A loop tryptophan stands out among the many charged side chains at this site on 2-oxo-4-hydroxy-4-carboxy-5-ureidoimidazoline decarboxylase from Lacipirellulaceae. Facing it is a 68-residue minibinder with three helices.

Target sequence: MTDRTRWLNGLTPDAAREQFCRCCGATWWCDQMAASRPFADERALATAADAAFDAMPRDAWLEAFTSHPKIGDVDSLRMKFAGNKEWSGGEQAGVSTADEATIQRLADGNDAYAARFGYLFIVCATGKSATEMLAILEGRLGNDDATEFSIAAGEQRKITHLRLAKLEPQ

Starting binder: QKSPEEVFEEVLDLLFLEGDPVAALRAMKRLADIAKNSKSKKDRKKAKKYLKISIKRYKFVLKKRAAQ

Backbone model:
């Protein structure tokens, strides 16, 4: 039993639900995770997470998808990806940037995605460039509803596992 | 050990791709530690600049979430 699983097992039911909801915004999933305690180890925690997702109804998936922050607008993307005037030359080495045209296409694509599917574009995007994200987004815009729902659910699952692995007392 | 650039990219990903300012603040504390304690003068200078930028971005995200 790791320090994380010992800590989670010792929480009150309400406190445990709150911690799990930091990882996934579907309240049904959070309830299942709290009820699945105690976890013997990290593997049991990860297995329980997947088992809960496997049983998750459609409306709980939609709750998860709509619980993500709305930060795909042009101003937020500019803050993430625009070059920084306060530094120049090699100071930006290893920091992902994007030109204005790419930023605008991402913002427009996020809007188009939400309009097409009825939920936010869900992607486990850590470490991806703006160009890579745009290619993924433009490819997924062409999917039928069932295919895209399955892909979005898979991405939510990846995000949740990353968040569980980082979970610690505040 | 992550470089100042890697930690800063993590801050930006947490703020703008994952939307997790609590985790971003923890990553910003790692930038602050590099700025104060790194043996490399170059890394201390970079981390200090990245931290200044990170604070500006963090405040933007908090304001945006409060407006939602």
């Amino acid at each position: 039993m790791t320090d994380r699983t010992r800590w989670l097992n010792g929480l009150t039911p309400d406190a445990a639900r709150e911690q799990f909801c930091r990882c996934c915004g579907a309240t049904w999933w959070c309830d299942q995770m709290a009820a699945s305690r105690p976890f013997a180890d990290e593997r049991a925690l990860a297995t329980a997470a997947d088992a809960a997702f496997d049983a998750m109804p459609r409306d709980a998936w939609l709750e998860a998808f709509t619980s993500h922050p709305k930060i795909g607008d042009v101003d937020s993307l500019r803050m993430k990806f625009a070059g920084n005037k306060e530094w120049s030359g090699g100071e930006q080495a290893g920091v992902s940037t994007a030109d204005e045209a790419t930023i605008q296409r991402l913002a427009d694509g996020n809007d188009a995605y939400a309009a097409r599917f009825g939920y936010l574009f869900i992607v486990c995007a850590t470490g991806k460039s703006a160009t890579e994200m745009l290619a993924i987004l433009e490819g997924r815009l062409g999917n039928d509803d069932a295919t895209e729902f399955s892909i979005a659910a898979g991405e939510q699952r990846k995000i949740t596992h990353l968040r569980l692995a980082k979970l610690e007392p505040q | 050990q992550k470089s100042p650039e890697e930690v800063f990219e993590e801050v930006l990903d947490l703020l703008f791709l994952e939307g997790d300012p609590v985790a971003a603040l923890r990553a910003m504390k790692r930038l602050a530690d590099i700025a104060k304690n790194s043996k490399s003068k170059k890394d201390r200078k970079k981390a200090k600049k990245y931290l200044k930028i990170s604070i500006k971005r963090y405040k933007f995200v908090l304001k945006k979430r409060a407006a939602q």

All structures and binding effects described here are computed, and none has been measured in a laboratory. Each variant carries one or two swaps in the binder and is compared with the template, the best design so far.

The first variant makes the swap L12→Y in helix 1, where leucine rests against the target's K80. It comes out behind in the prediction. No reliable binding pose emerges, perhaps because the larger ring does not fit.

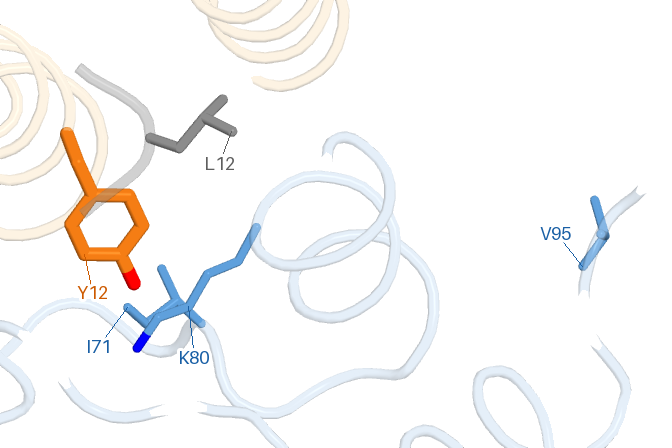
L12→Y, with the old side chain in gray, the new one in orange and target residues I71, K80 and V95 in blue. Only one of the repeated predictions is pictured each time, with dashes for its possible hydrogen bonds; only those that persist from model to model count as bonds in the text.

L25→K changes a helix 2 residue with no lasting hold on the target. The prediction is about level, and the template stays. Lysine finds no steady partner either, which probably explains the indifference.

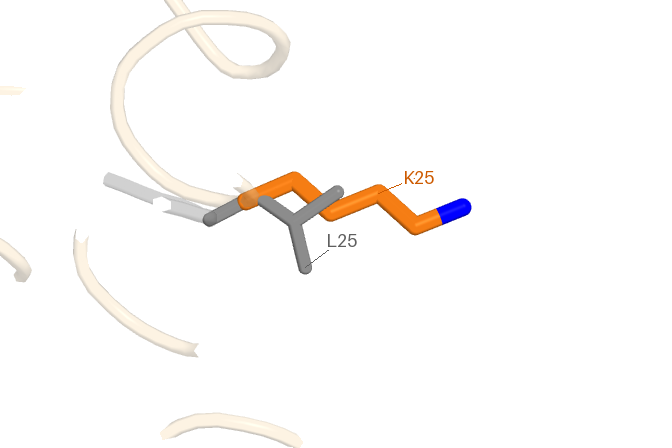
L25→K, with no target residue near enough to draw.

D13→S and Q68→D come together. D13 forms a salt bridge with target K80 and a hydrogen bond to the G127 backbone, while the terminal Q68 bonds to the backbone of target K70. This variant is expected to be a weaker binder. Its placement is uncertain, and either swap could be responsible.

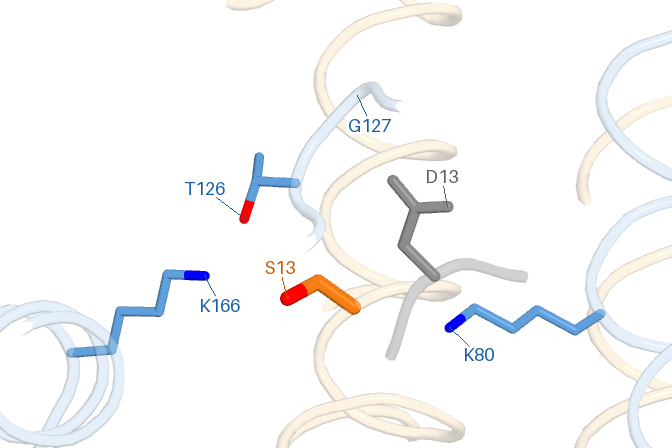
D13→S beside target K80, T126, G127 and K166.

L12→M revisits the leucine against target K80, while K64→N replaces a helix 3 lysine paired with target D73. The pair falls behind in the prediction, without a dependable pose. Asparagine cannot keep the salt bridge, though methionine may share the blame.

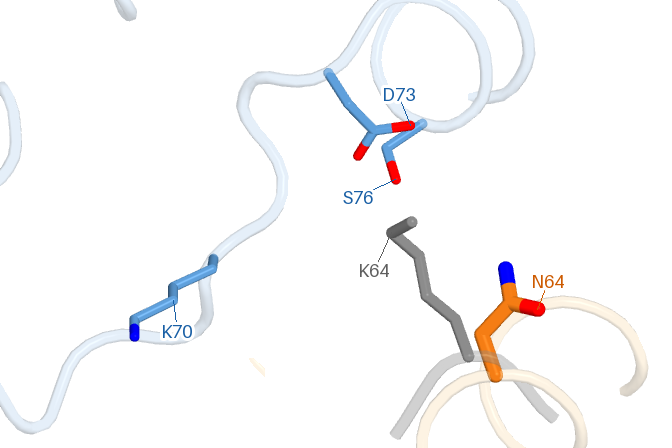
K64→N near target K70, D73 and S76.

F16→G removes a helix 1 ring lying against target S76, M79 and K80, and V22→N alters a helix 2 residue grazing target Q170. A much weaker binder is expected, and its pose is unresolved. Glycine plausibly costs both packing and helix stability, but its effect is not isolated.

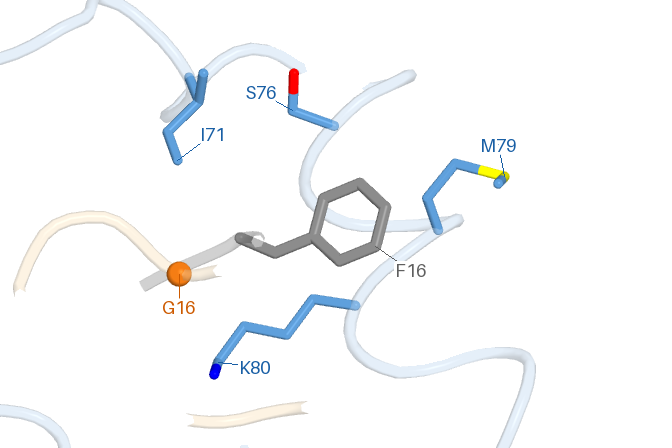
F16→G among target I71, S76, M79 and K80.

L14→A shortens a helix 1 side chain that only brushes target K166. The variant roughly ties with the template and is not kept. Alanine makes no stable contact, and although nearby interactions rearrange, there was apparently little to lose.

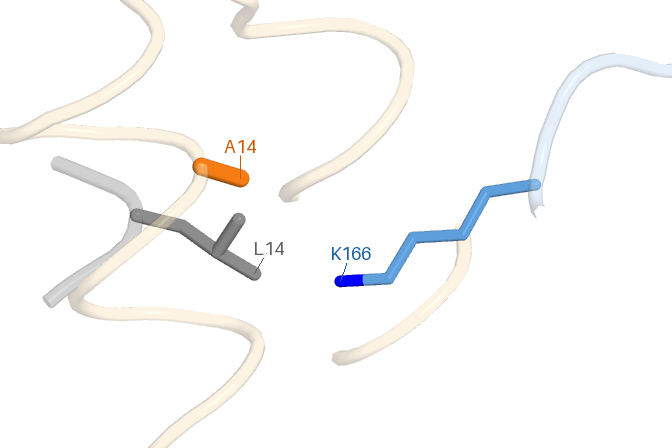
L14→A beside target K166.

F16→E, made alone, puts an acid in place of the ring against target S76, M79 and K80. The prediction puts it behind, with no clear pose. Despite the nearby lysine, this patch seems to prefer nonpolar packing to a complementary charge.

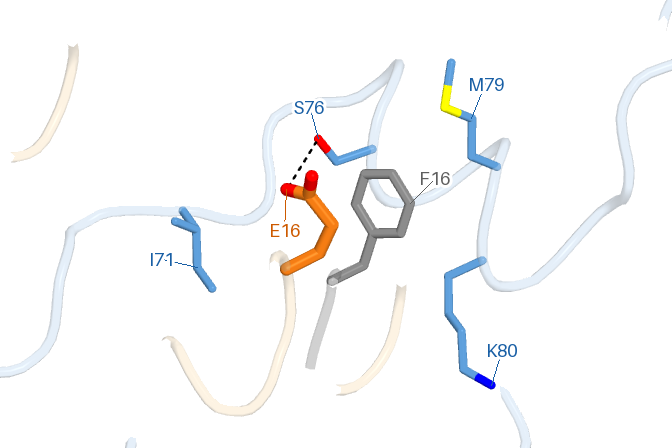
F16→E facing target I71, S76, M79 and K80.

In helix 3, R57→V replaces an arginine that lies along target M79 and hydrogen-bonds to its backbone. This variant comes out far behind in the prediction and cannot be placed reliably. Valine has neither the reach nor the side-chain hydrogen bond donors, a likely cause.

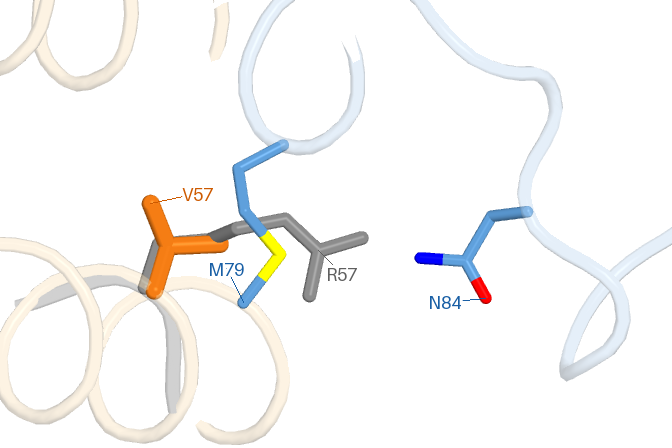
R57→V laid onto the template's pose, near target M79 and N84.

F16→D and Q68→R change the ring beside target M79 and the terminal contact with target K70. The result is expected to be a weaker binder, with no settled pose. That fits a dislike of acids at position 16, although the arginine may contribute.

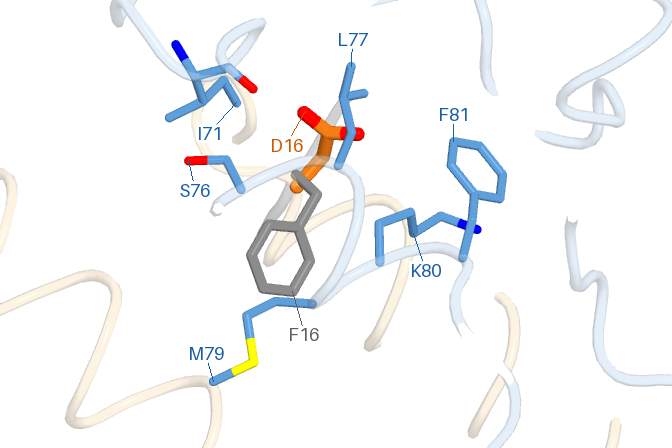
F16→D laid onto the template's pose, near target residues including S76, M79 and K80.

E18→F replaces a helix 1 glutamate that hydrogen-bonds to target T126, pairs with K166 and bonds through its backbone to R163. It comes out ahead in the prediction and becomes the template. The pose shifts, with F18 settling against target I159, L162 and R163, while binder L17 reaches I159 and binder F16 reaches target I71. Covering this nonpolar surface probably outweighs the lost polar contacts.

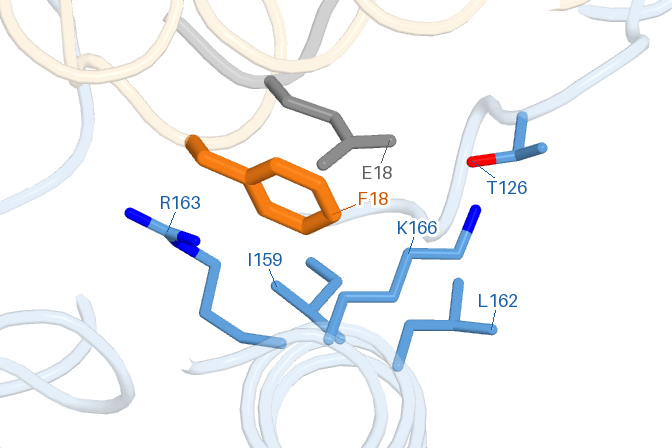
E18→F among target T126, I159, L162, R163 and K166.

D20→W and K49→L follow. The loop residue D20 forms salt bridges with target R22 and R163, while K49 in helix 3 now only skims target W87 and S88. The variant is expected to be a much stronger binder, and both swaps enter the template. W20 hydrogen-bonds to the backbone of target R22 and nestles against R22, C23, R163, K166 and L167. L49 has no consistent contact here, so the broad indole ring is the likelier cause, though neither swap is tested alone.

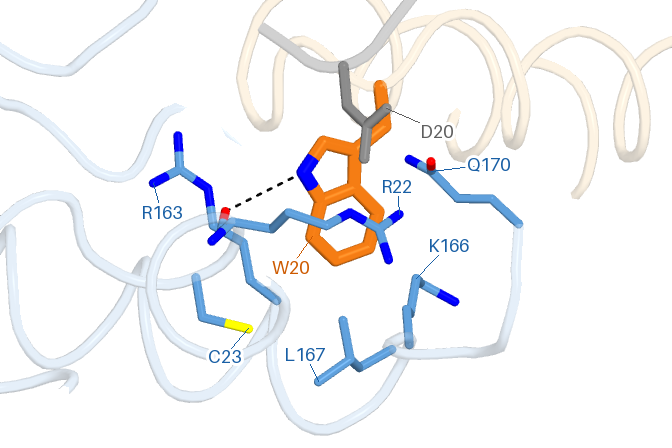
D20→W among target R22, C23, R163, K166 and L167.

W20→H shrinks that ring, and F60→R replaces a helix 3 phenylalanine resting on target D75, S76 and M79. Together they fall far behind in the prediction. No trustworthy pose remains, possibly because two separate packing sites are disturbed at once.

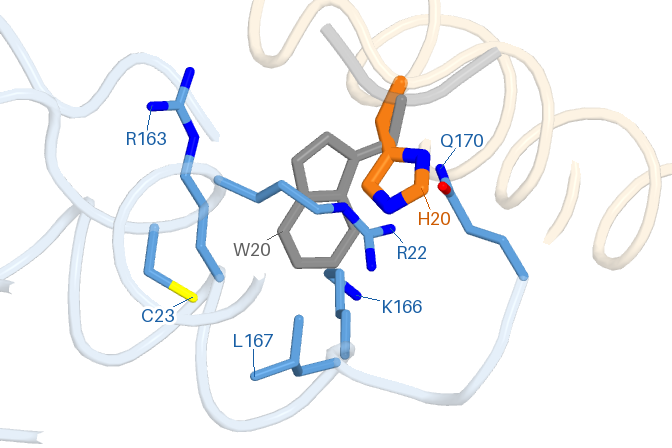
W20→H beside target R22, C23, R163, K166 and L167.

F18→Y adds a hydroxyl to the ring now touching target L162, R163 and K166. A weaker binder is expected. Tyrosine keeps those neighbors and adds a backbone hydrogen bond to R163, so its contacts do not explain the decline. Partly burying the hydroxyl may carry a cost.

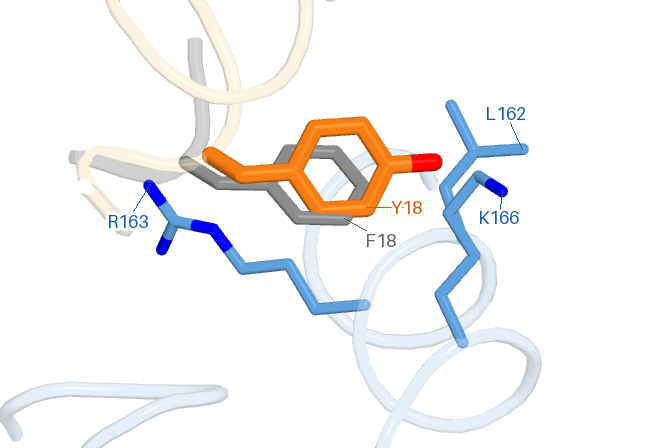
F18→Y against target L162, R163 and K166.

K52→I alters a helix 3 residue with no regular partner on the target. The prediction is essentially unchanged, so lysine stays. Isoleucine likewise remains uninvolved, suggesting that a nonpolar side chain needs a surface to cover.

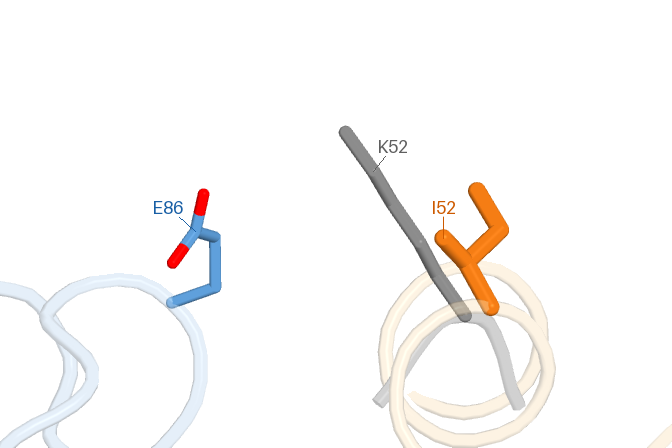
K52→I near target E86.

W20→D returns aspartate to the position beside target R22 and R163, while F60→Y modifies the ring on target D75, S76 and M79. This combination comes out behind in the prediction. D20 regains both salt bridges and Y60 hydrogen-bonds to S76. These polar gains apparently fail to repay the lost packing, although the two effects cannot be separated.

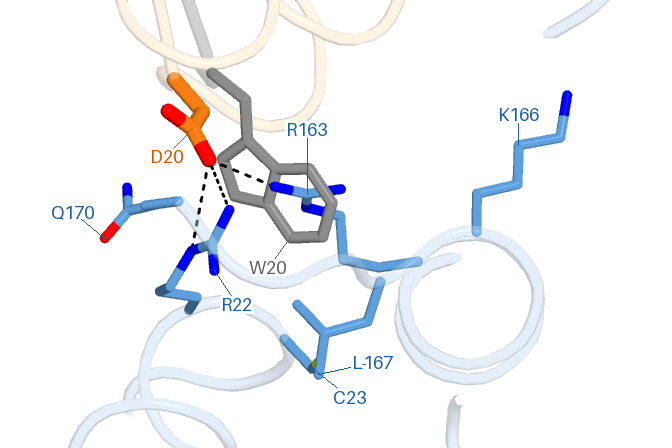
W20→D near target R22, C23, R163, K166 and L167.

L14→F and L17→M both lie in helix 1. L14 scarcely reaches target K166, while L17 touches target I159 and bonds through its backbone to R163. Expected to be a stronger binder, this variant becomes the template. F14 lies against K166, and M17 keeps the leucine's contacts while adding target C124 and A125. Fuller packing at either position could account for the gain.

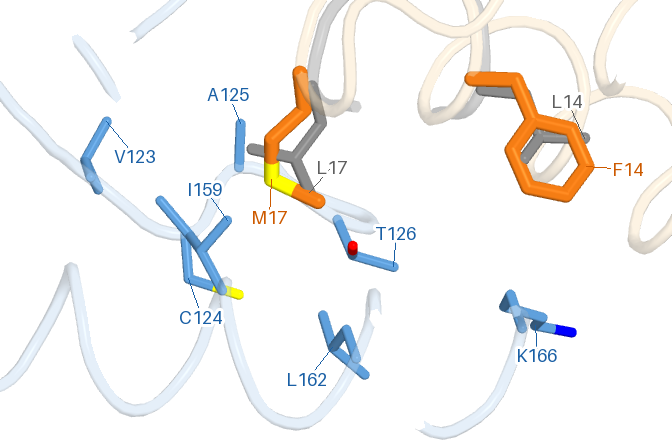
L14→F and L17→M with target residues including C124, A125, I159 and K166.

D13→H changes the aspartate now hydrogen-bonded to target T126, and F18→A removes the ring on target L162, R163 and K166. The prediction places the pair far behind. H13 keeps the hydrogen bond and touches L162, but A18 retains only R163. Losing the ring is a plausible cause, though histidine may also hurt.

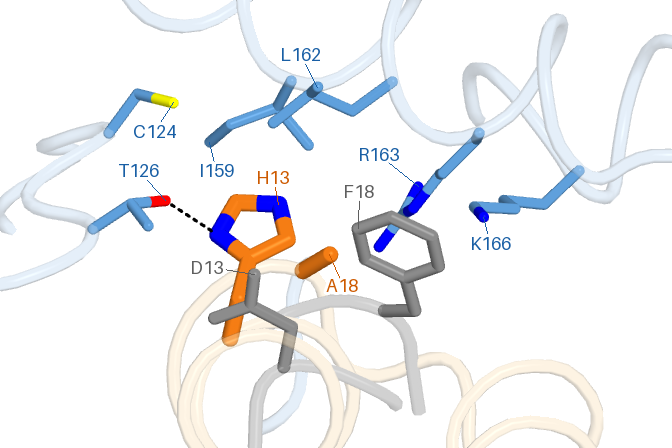
D13→H and F18→A with target residues including T126, L162, R163 and K166.

F16→D replaces the ring now against target I71 and K80, while I53→M changes a helix 3 contact with the target's loop tryptophan, W87. A much weaker binder is expected. The pose shifts, leaving D16 without a steady partner and M53 against target A82 instead. Lost packing at either site may be responsible.

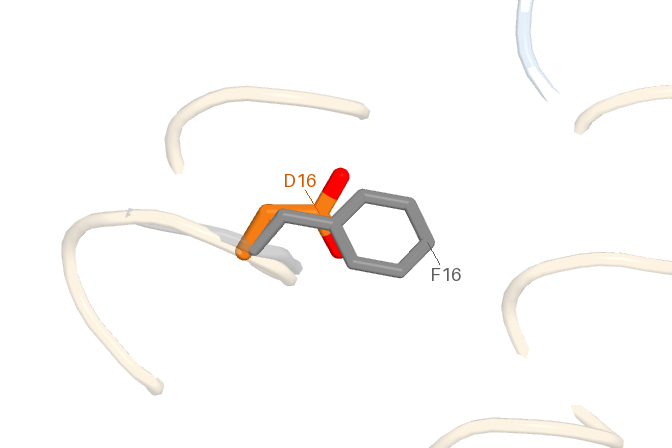
F16→D with the old binder laid onto the new pose and no target residue near enough to draw.

The best design carries L14→F, L17→M, E18→F, D20→W and K49→L. It comes out far ahead of the starting binder in the prediction, with a confidently modelled interface.

Final binder: QKSPEEVFEEVLDFLFMFGWPVAALRAMKRLADIAKNSKSKKDRKKAKLYLKISIKRYKFVLKKRAAQ

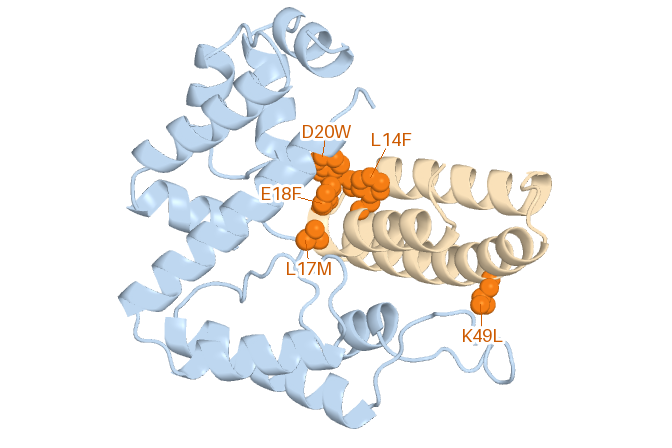
The final complex, with the target pale blue, the binder pale orange and side chains that differ from the start as orange spheres.

The predictions favor a binder that covers nonpolar surface, including the long stems of the target's arginines and lysines. Phenylalanine at binder position 18 has the clearest support, lying on target L162, R163 and K166. Tryptophan at 20, phenylalanine at 14 and methionine at 17 extend that patch, each with evidence from paired swaps. Binder F16 should stay against target I71 and K80, and binder R57 along target M79. The favored design also keeps L12 and D13 in helix 1, along with I53 on target W87, F60 on target M79 and K64 paired with target D73.

The predictions disfavor acids or glycine at 16, tyrosine at 12 or 18, and valine at 57. Variants that shrink the rings at 18 or 20 also lose ground, even when salt bridges form instead, while swaps at the noncontacting positions 25 and 52 offer no predicted gain.